Side-chain changes in a minibinder against PrtN

An arginine on a strongly charged loop was the most distinctive residue of this site on the pyocin activator protein PrtN, from Gammaproteobacteria. The binder, a helical protein of 92 residues, lay across that loop and a neighbouring helix. Every verdict on binding here came from a prediction of the interface, and the structures too were computed rather than measured.

Target sequence: MKMNDVEVLTVALEGDLLKLHGPIMTGDHLLKALGYASQEALRQSIVRNTVPVPVFKMEKRRGYFVLVKDVANYLAQRRYAIKAGGSYID

Starting binder: MSEEEEAEEDANLAALTPSERVVVMQRVTSALKLIAQAGGSKREVVRREIMDYREELKNDKSMSPSHRRISKGAIAVFSRILRRIEAREAAQ

In silico complex, binder last:
């Protein structure tokens, strides 16, 4: 079975992120992984429904949470979203 | 609940500009949606939301005056929501 480049990178990133954070990310790690400068910026994105992965809250923990699996997939997709030199139509 | 706490909440809400008031209500509405999805005790999740805003106010020395007003406004609104939840649960 062959995996495409996005799938290969997703598996690698998920593995690395799982070692660092476990199955969920929050706090500064979440902000940095998704490119938010602050908690306020994240809150604005939640209001606007522009967070690129599902965000949730947990009963027993403060803050906003995302799944490592979703972050890994998003980052891998972004890495391969545009070919070198941009999109091209012949 | 003391009159001083309600007066502080009223002052914090009154200090918001019209656009800041819209931001506060949007933040509260969006957070309540996520809180409803969390399951378990809505009271505890709202309490933790208040704690997050308080911690940010305490720790972020570069927070703009507008951001500070919005954060205090959000605390005021969530505190009122928390009291309604607590009253409803006490009546059960």

That arginine, target R62, began in salt bridges with D52 and E55 of binder helix 3. From the same helix, E49 paired with target K57 and E56 with target R43. Binder helix 2 set Q26 and S30 against target V47, and its R27 paired with target E40. Each round changed the best binder so far, which I call the parent.

Round 1. Following V45->L and M51->E, the complex was predicted to be more stable, and this variant became the parent. Both positions lay on helix 3. Valine had rested against target K57 and E59, whereas leucine kept only E59, and binder S41 lost its backbone hydrogen bond to that residue. Glutamate at 51 only grazed target R62, where methionine had packed. An acid near that arginine may have helped, but the contacts showed no obvious gain, and neither change was tested alone.

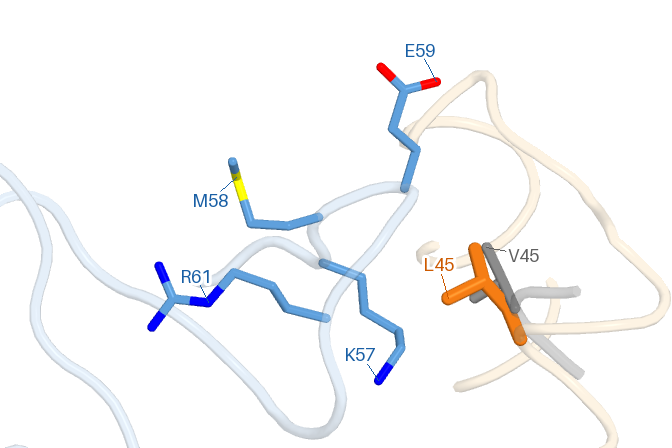
V45->L beside target K57, M58, E59 and R61, with the old side chain gray, the new one orange and target residues blue. These views use one predicted model apiece and draw its polar contacts as dashes; the text goes by what most predictions agree on, which may be fewer bonds.

Round 2. My read on G40->H was a probable loss in predicted affinity. This loop glycine had hardly reached target E59, while histidine lay against it and made a hydrogen bond. However, binder L34 and I35 both came away from target K57, with L34 picking up target V55. I suspect that the larger, less flexible residue disturbed the neighbouring helix.

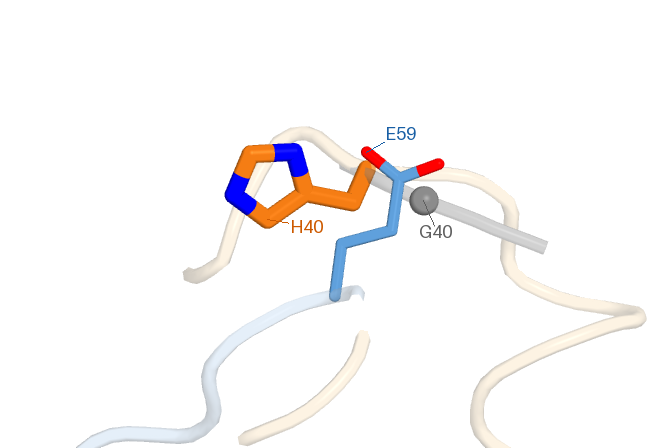
G40->H next to target E59.

Round 3. The E56->Q substitution reduced computed affinity for the target. On helix 3, glutamine replaced the salt bridge to target R43 with hydrogen bonds to target E40 and R43 and contact with Q39. Binder H67 also lost its hydrogen bond to target E40. Neutral hydrogen bonds were apparently a poor exchange for a negative charge beside the arginine.

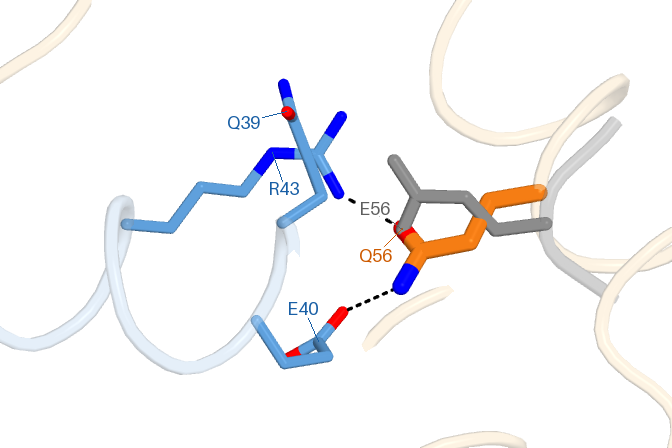
E56->Q with target Q39, E40 and R43.

Round 4. After I35->T and E51->Q, the modelled complex was far less stable. In the parent, I35 on helix 2 had leaned on target K57, and E51 had sat at the edge of target R62. The variant could not be placed reliably, so I had no new contacts to read. Lost nonpolar surface, lost charge or both could have been responsible.

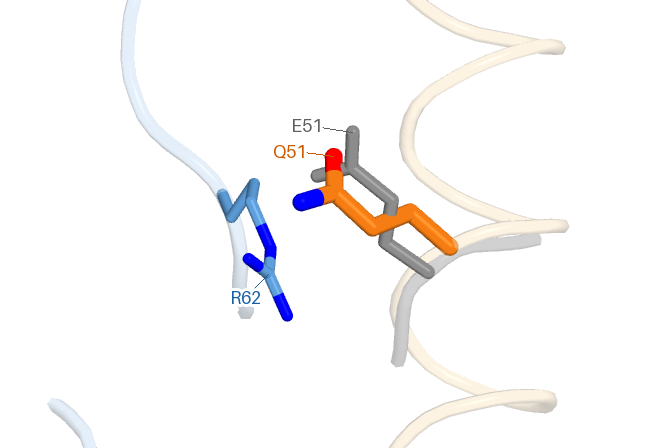
E51->Q near target R62.

Round 5. For L34->Q with R48->M, I read the prediction as probably no real difference, and the parent stayed. Glutamine on helix 2 lay against target K57 and Y64, as leucine had. Methionine on helix 3 kept the arginine's contacts with target K60 and R62 and added R61. Both replacements seemed long enough to preserve the packing, though opposing effects could have cancelled.

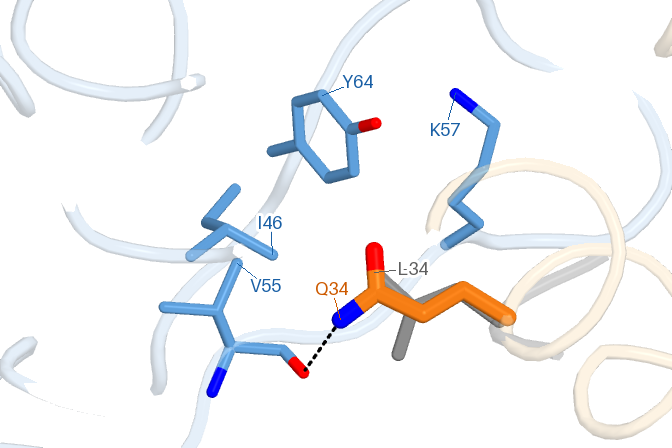
L34->Q among target I46, V55, K57 and Y64.

Round 6. The E49->V and E51->D substitutions sharply reduced predicted affinity, leaving no trustworthy arrangement of the two chains. Valine could not supply the salt bridge that E49 had made from helix 3 to target K57, while aspartate shortened an acid already marginal to target R62. The salt bridge was my main suspect, although both new residues also tend to make poorer helices.

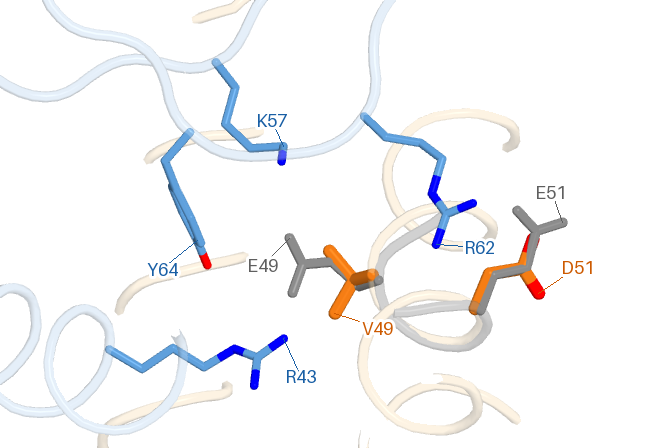
E49->V and E51->D laid onto the parent's pose, with target R43, K57, R62 and Y64.

Round 7. Following R27->K and L34->A on helix 2, the complex was computed to be much less stable, and its geometry was uncertain. R27 had paired with target E40 and lain along R43 and V47, while L34 had covered target K57 and Y64. Lysine kept the charge without the flat guanidinium group, and alanine removed most of a side chain. Either loss might have mattered.

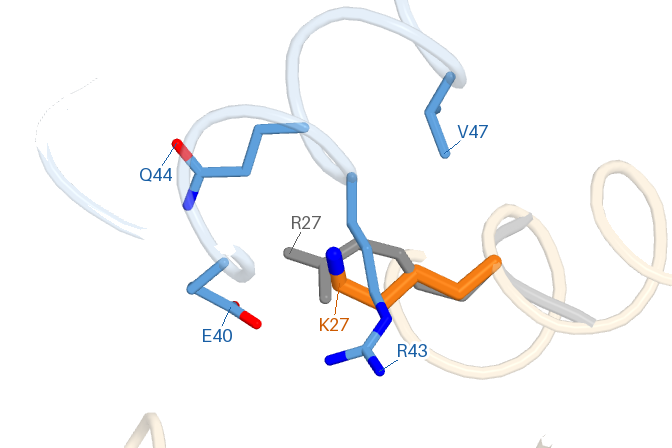
R27->K superposed on the parent's pose, with target E40, R43, Q44 and V47.

Round 8. My read on R48->D was probably a large gain in predicted affinity, and it was carried forward. Arginine had pressed from helix 3 against target K60 and R62, putting a positive charge against a basic stretch. Aspartate touched only R62, and binder L45 slipped off target E59, so extra packing was no explanation. I inferred that attraction had replaced repulsion. The unchanged result with neutral methionine in round 5, albeit in a pair, suggested that the acid itself mattered.

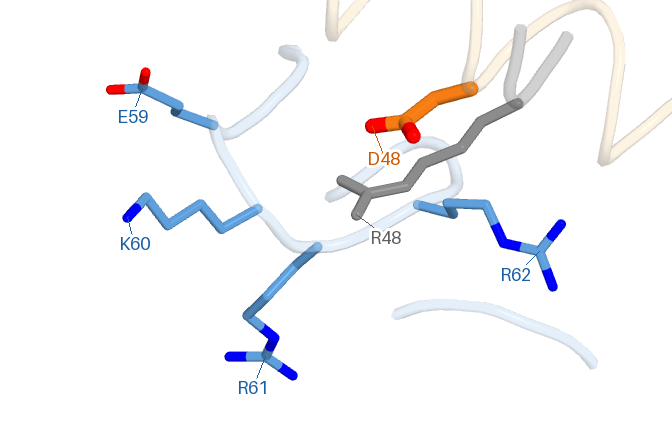
R48->D facing target E59, K60, R61 and R62.

Round 9. Together, D48->H and Y53->E greatly lowered modelled affinity. Histidine contacted target R61 as well as R62 but gave up the negative charge. Further along helix 3, glutamate made a salt bridge to target R43 in place of tyrosine's packing and hydrogen bond. Binder R27 also lost its hold on target Q44 and V47. Removing the acid at 48 plausibly hurt, but I could not separate that from losing the ring.

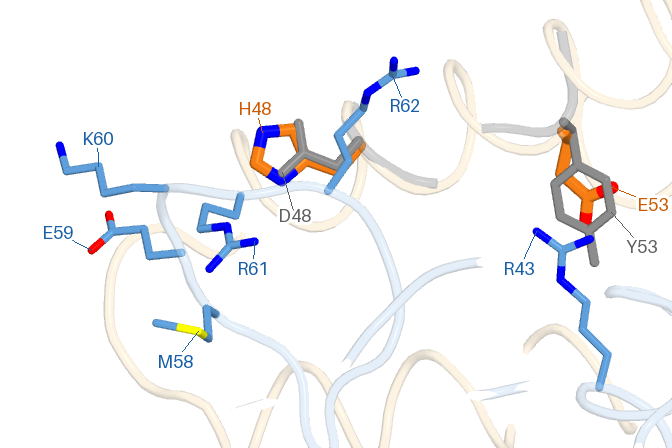
D48->H and Y53->E with target R43 and the loop from M58 to R62.

Round 10. With S30->N and L45->Y, the predicted complex was far less stable. Serine on helix 2 had fitted against target V47, whereas asparagine only brushed I46 and V47. Tyrosine reached target K57, M58 and E59 more fully than leucine and hydrogen-bonded to the E59 backbone, yet binder H67 lost its bond to target E40. The added bulk may have shifted how the binder sat.

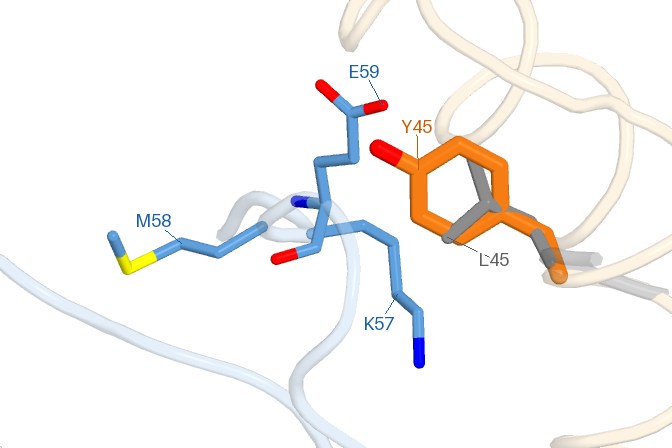
L45->Y alongside target K57, M58 and E59.

Round 11. I read L45->E as probably a large loss in computed affinity. Both side chains only skimmed target K57, M58 and E59, so the contacts did not explain it. Repulsion from E59 was one possibility. In any case, the benefit of an acid at binder position 48 did not extend to this position one turn away.

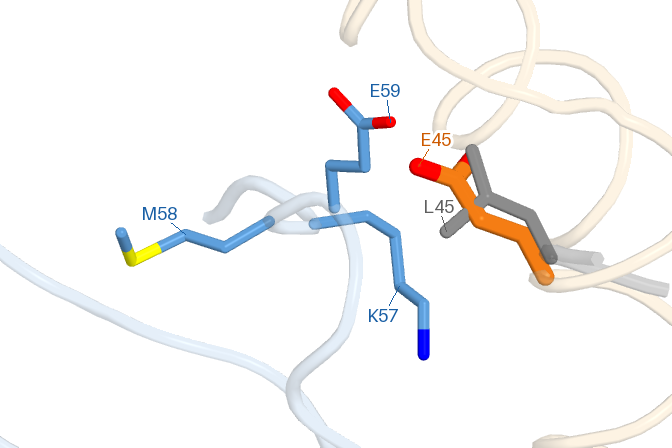
L45->E near target K57, M58 and E59.

Round 12. The D52->Y and Y53->E substitutions on helix 3 cut predicted affinity severely. D52 had bridged to target R62 and hydrogen-bonded to the G63 backbone. Tyrosine instead spread over target R43, R62, G63 and Y64 and bonded to Q39. The new E53 paired with target R43, but binder E56 lost its own bridge there, so the two acids may have competed for one partner. As in round 9, binder R27 let go of target Q44 and V47.

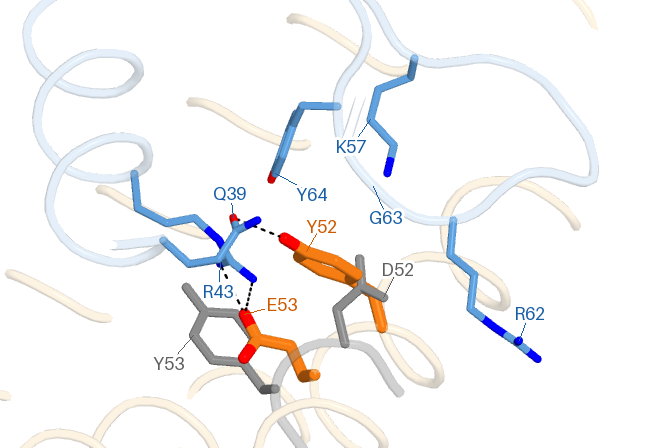
D52->Y and Y53->E amid target Q39, R43, R62, G63 and Y64.

Round 13. Following V23->R and L45->V, the complex was expected to be much less stable. On helix 2, a valine that had scarcely met target Q44 became an arginine paired with target E40, while valine at 45 settled against target K57. Binder R27 left target V47 and sat close to the like charge of R43, which lost its hydrogen bond to binder Y53. Crowded positive charges were a possible cause, as was undoing the leucine from round 1.

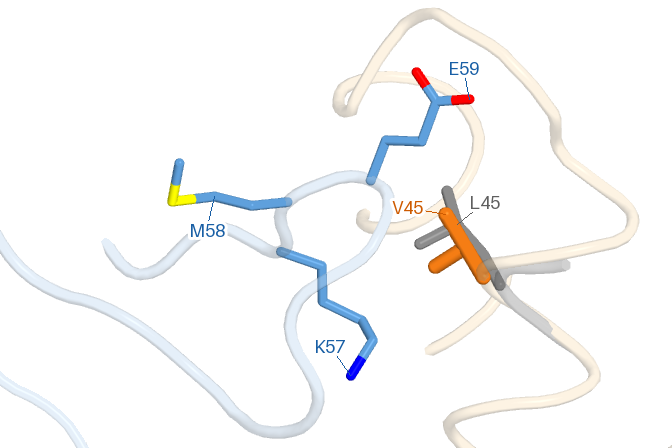
L45->V beside target K57, M58 and E59.

Round 14. My read on D52->I with E56->D was probably a steep drop in predicted affinity. Isoleucine still touched target R62 but could make neither the salt bridge nor the hydrogen bond to the G63 backbone. Aspartate at 56 kept glutamate's contacts with target Q39 and R43. That pointed toward position 52, although binder H67 also lost its bond to target E40.

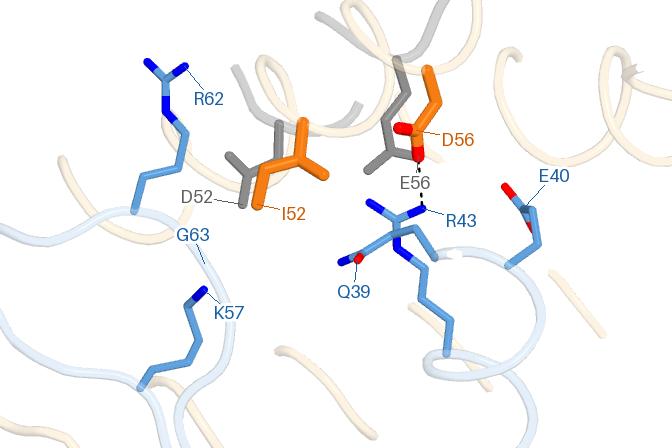
D52->I and E56->D with target Q39, R43, R62 and G63.

Round 15. The Q26->M substitution reduced modelled affinity. Glutamine and methionine both rested on target V47 from helix 2, and the contacts offered no reason for the difference. A greasier side chain was evidently not enough, even against a nonpolar partner.

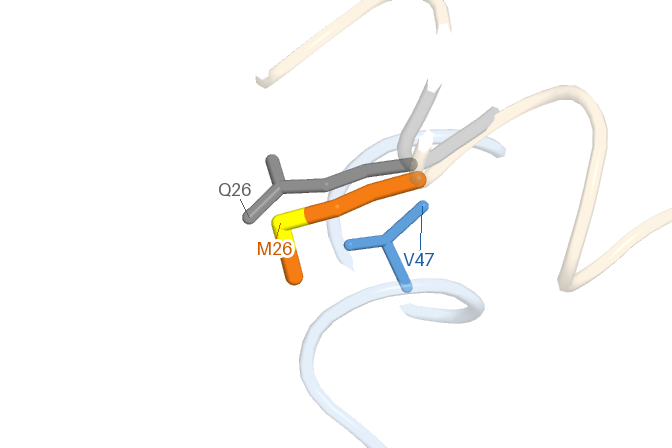
Q26->M against target V47.

Round 16. After R21->K and R27->Q, the complex was predicted to be about equally stable, and neither change was kept. Position 21 on helix 2 had no persistent target contact with either residue. Glutamine at 27 hydrogen-bonded to target E40 in place of the salt bridge and stayed against R43, while giving up Q44 and V47. A neutral polar partner for E40 therefore seemed adequate.

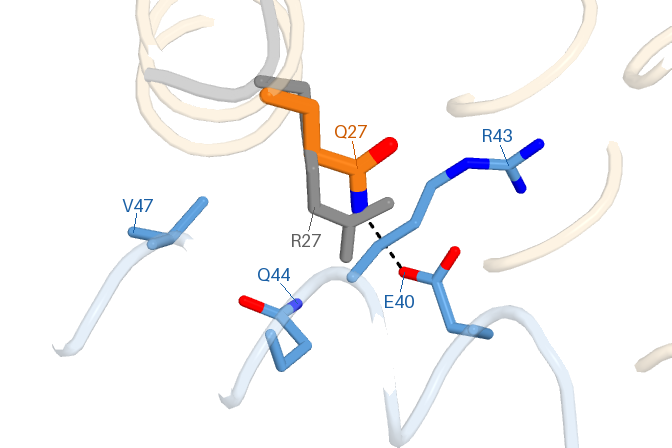
R27->Q with target E40, R43, Q44 and V47.

Round 17. I read E56->D with H67->E as a probable gain in predicted affinity, and both passed into the parent. Aspartate retained the bridge to target R43 and the contact with Q39. On helix 4, glutamate still lay against target E40 but lacked histidine's hydrogen bond. Both new acids sat near E40's like charge, and binder Y53 lost its hydrogen bond to target R43, so the chemistry did not readily explain the gain. New packing of binder M63 on target E40, and of binder R27 on target Q44, may have compensated.

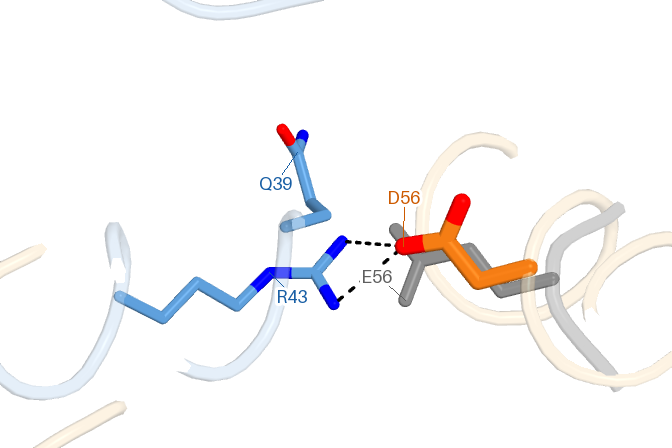
E56->D beside target Q39 and R43.

Round 18. The R27->L and E67->K substitutions lowered computed affinity. Leucine stayed against target R43 and V47 but lost the salt bridge to E40 and the hydrogen bond to Q44. Lysine touched target E40 without forming a bridge, and binder M63 came away from it. Leaving E40 without a polar partner at position 27 may have outweighed any benefit from reversing the charge at 67.

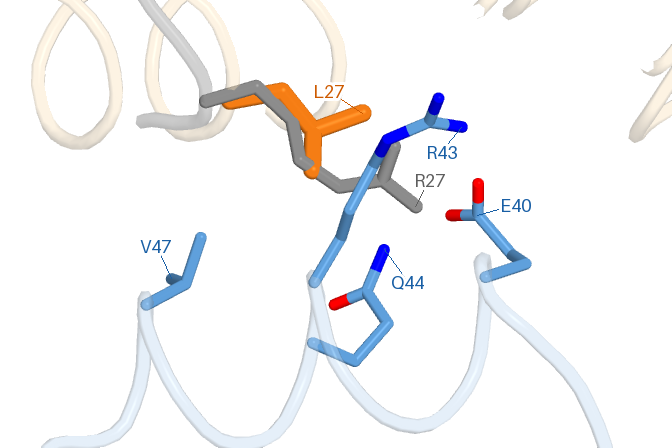
R27->L among target E40, R43, Q44 and V47.

The best design overall was the parent from round 17, carrying V45->L, R48->D, M51->E, E56->D and H67->E. It ranked far above the start in predicted binding, and its interface was modelled with confidence.

Final binder: MSEEEEAEEDANLAALTPSERVVVMQRVTSALKLIAQAGGSKRELVRDEIEDYREDLKNDKSMSPSERRISKGAIAVFSRILRRIEAREAAQ

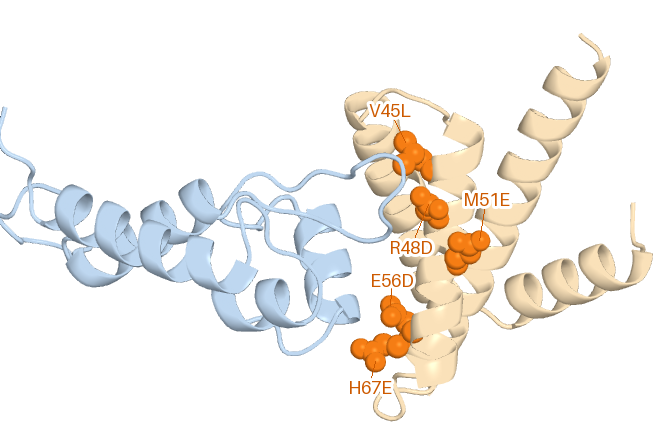
The whole final complex, with the target pale blue, the binder pale orange and side chains that differ from the start as orange spheres.

What the predictions favored was an acidic face on binder helix 3, placed against the target's basic residues. The clearest cases were aspartate at 48, beside target R62, and an acid at 56, paired with target R43. Paired changes gave weaker support for keeping binder E49 against target K57, Y53 against target R43, and E51 and D52 near target R62, although D52 was not among the final model's contacts. On helix 2, they favored glutamine at 26 and, less certainly, serine at 30 against target V47. Arginine or glutamine served at 27 as a partner for target E40, and leucine or glutamine at 34 against target Y64.

The predictions disfavored histidine for the binder's loop glycine at 40, arginine at 48, glutamate for leucine at 45, and variants that traded the acids at 49 or 52 for hydrophobic side chains. Extra contact alone was a poor guide, since several larger residues touched more of the target in designs that were predicted to bind less well.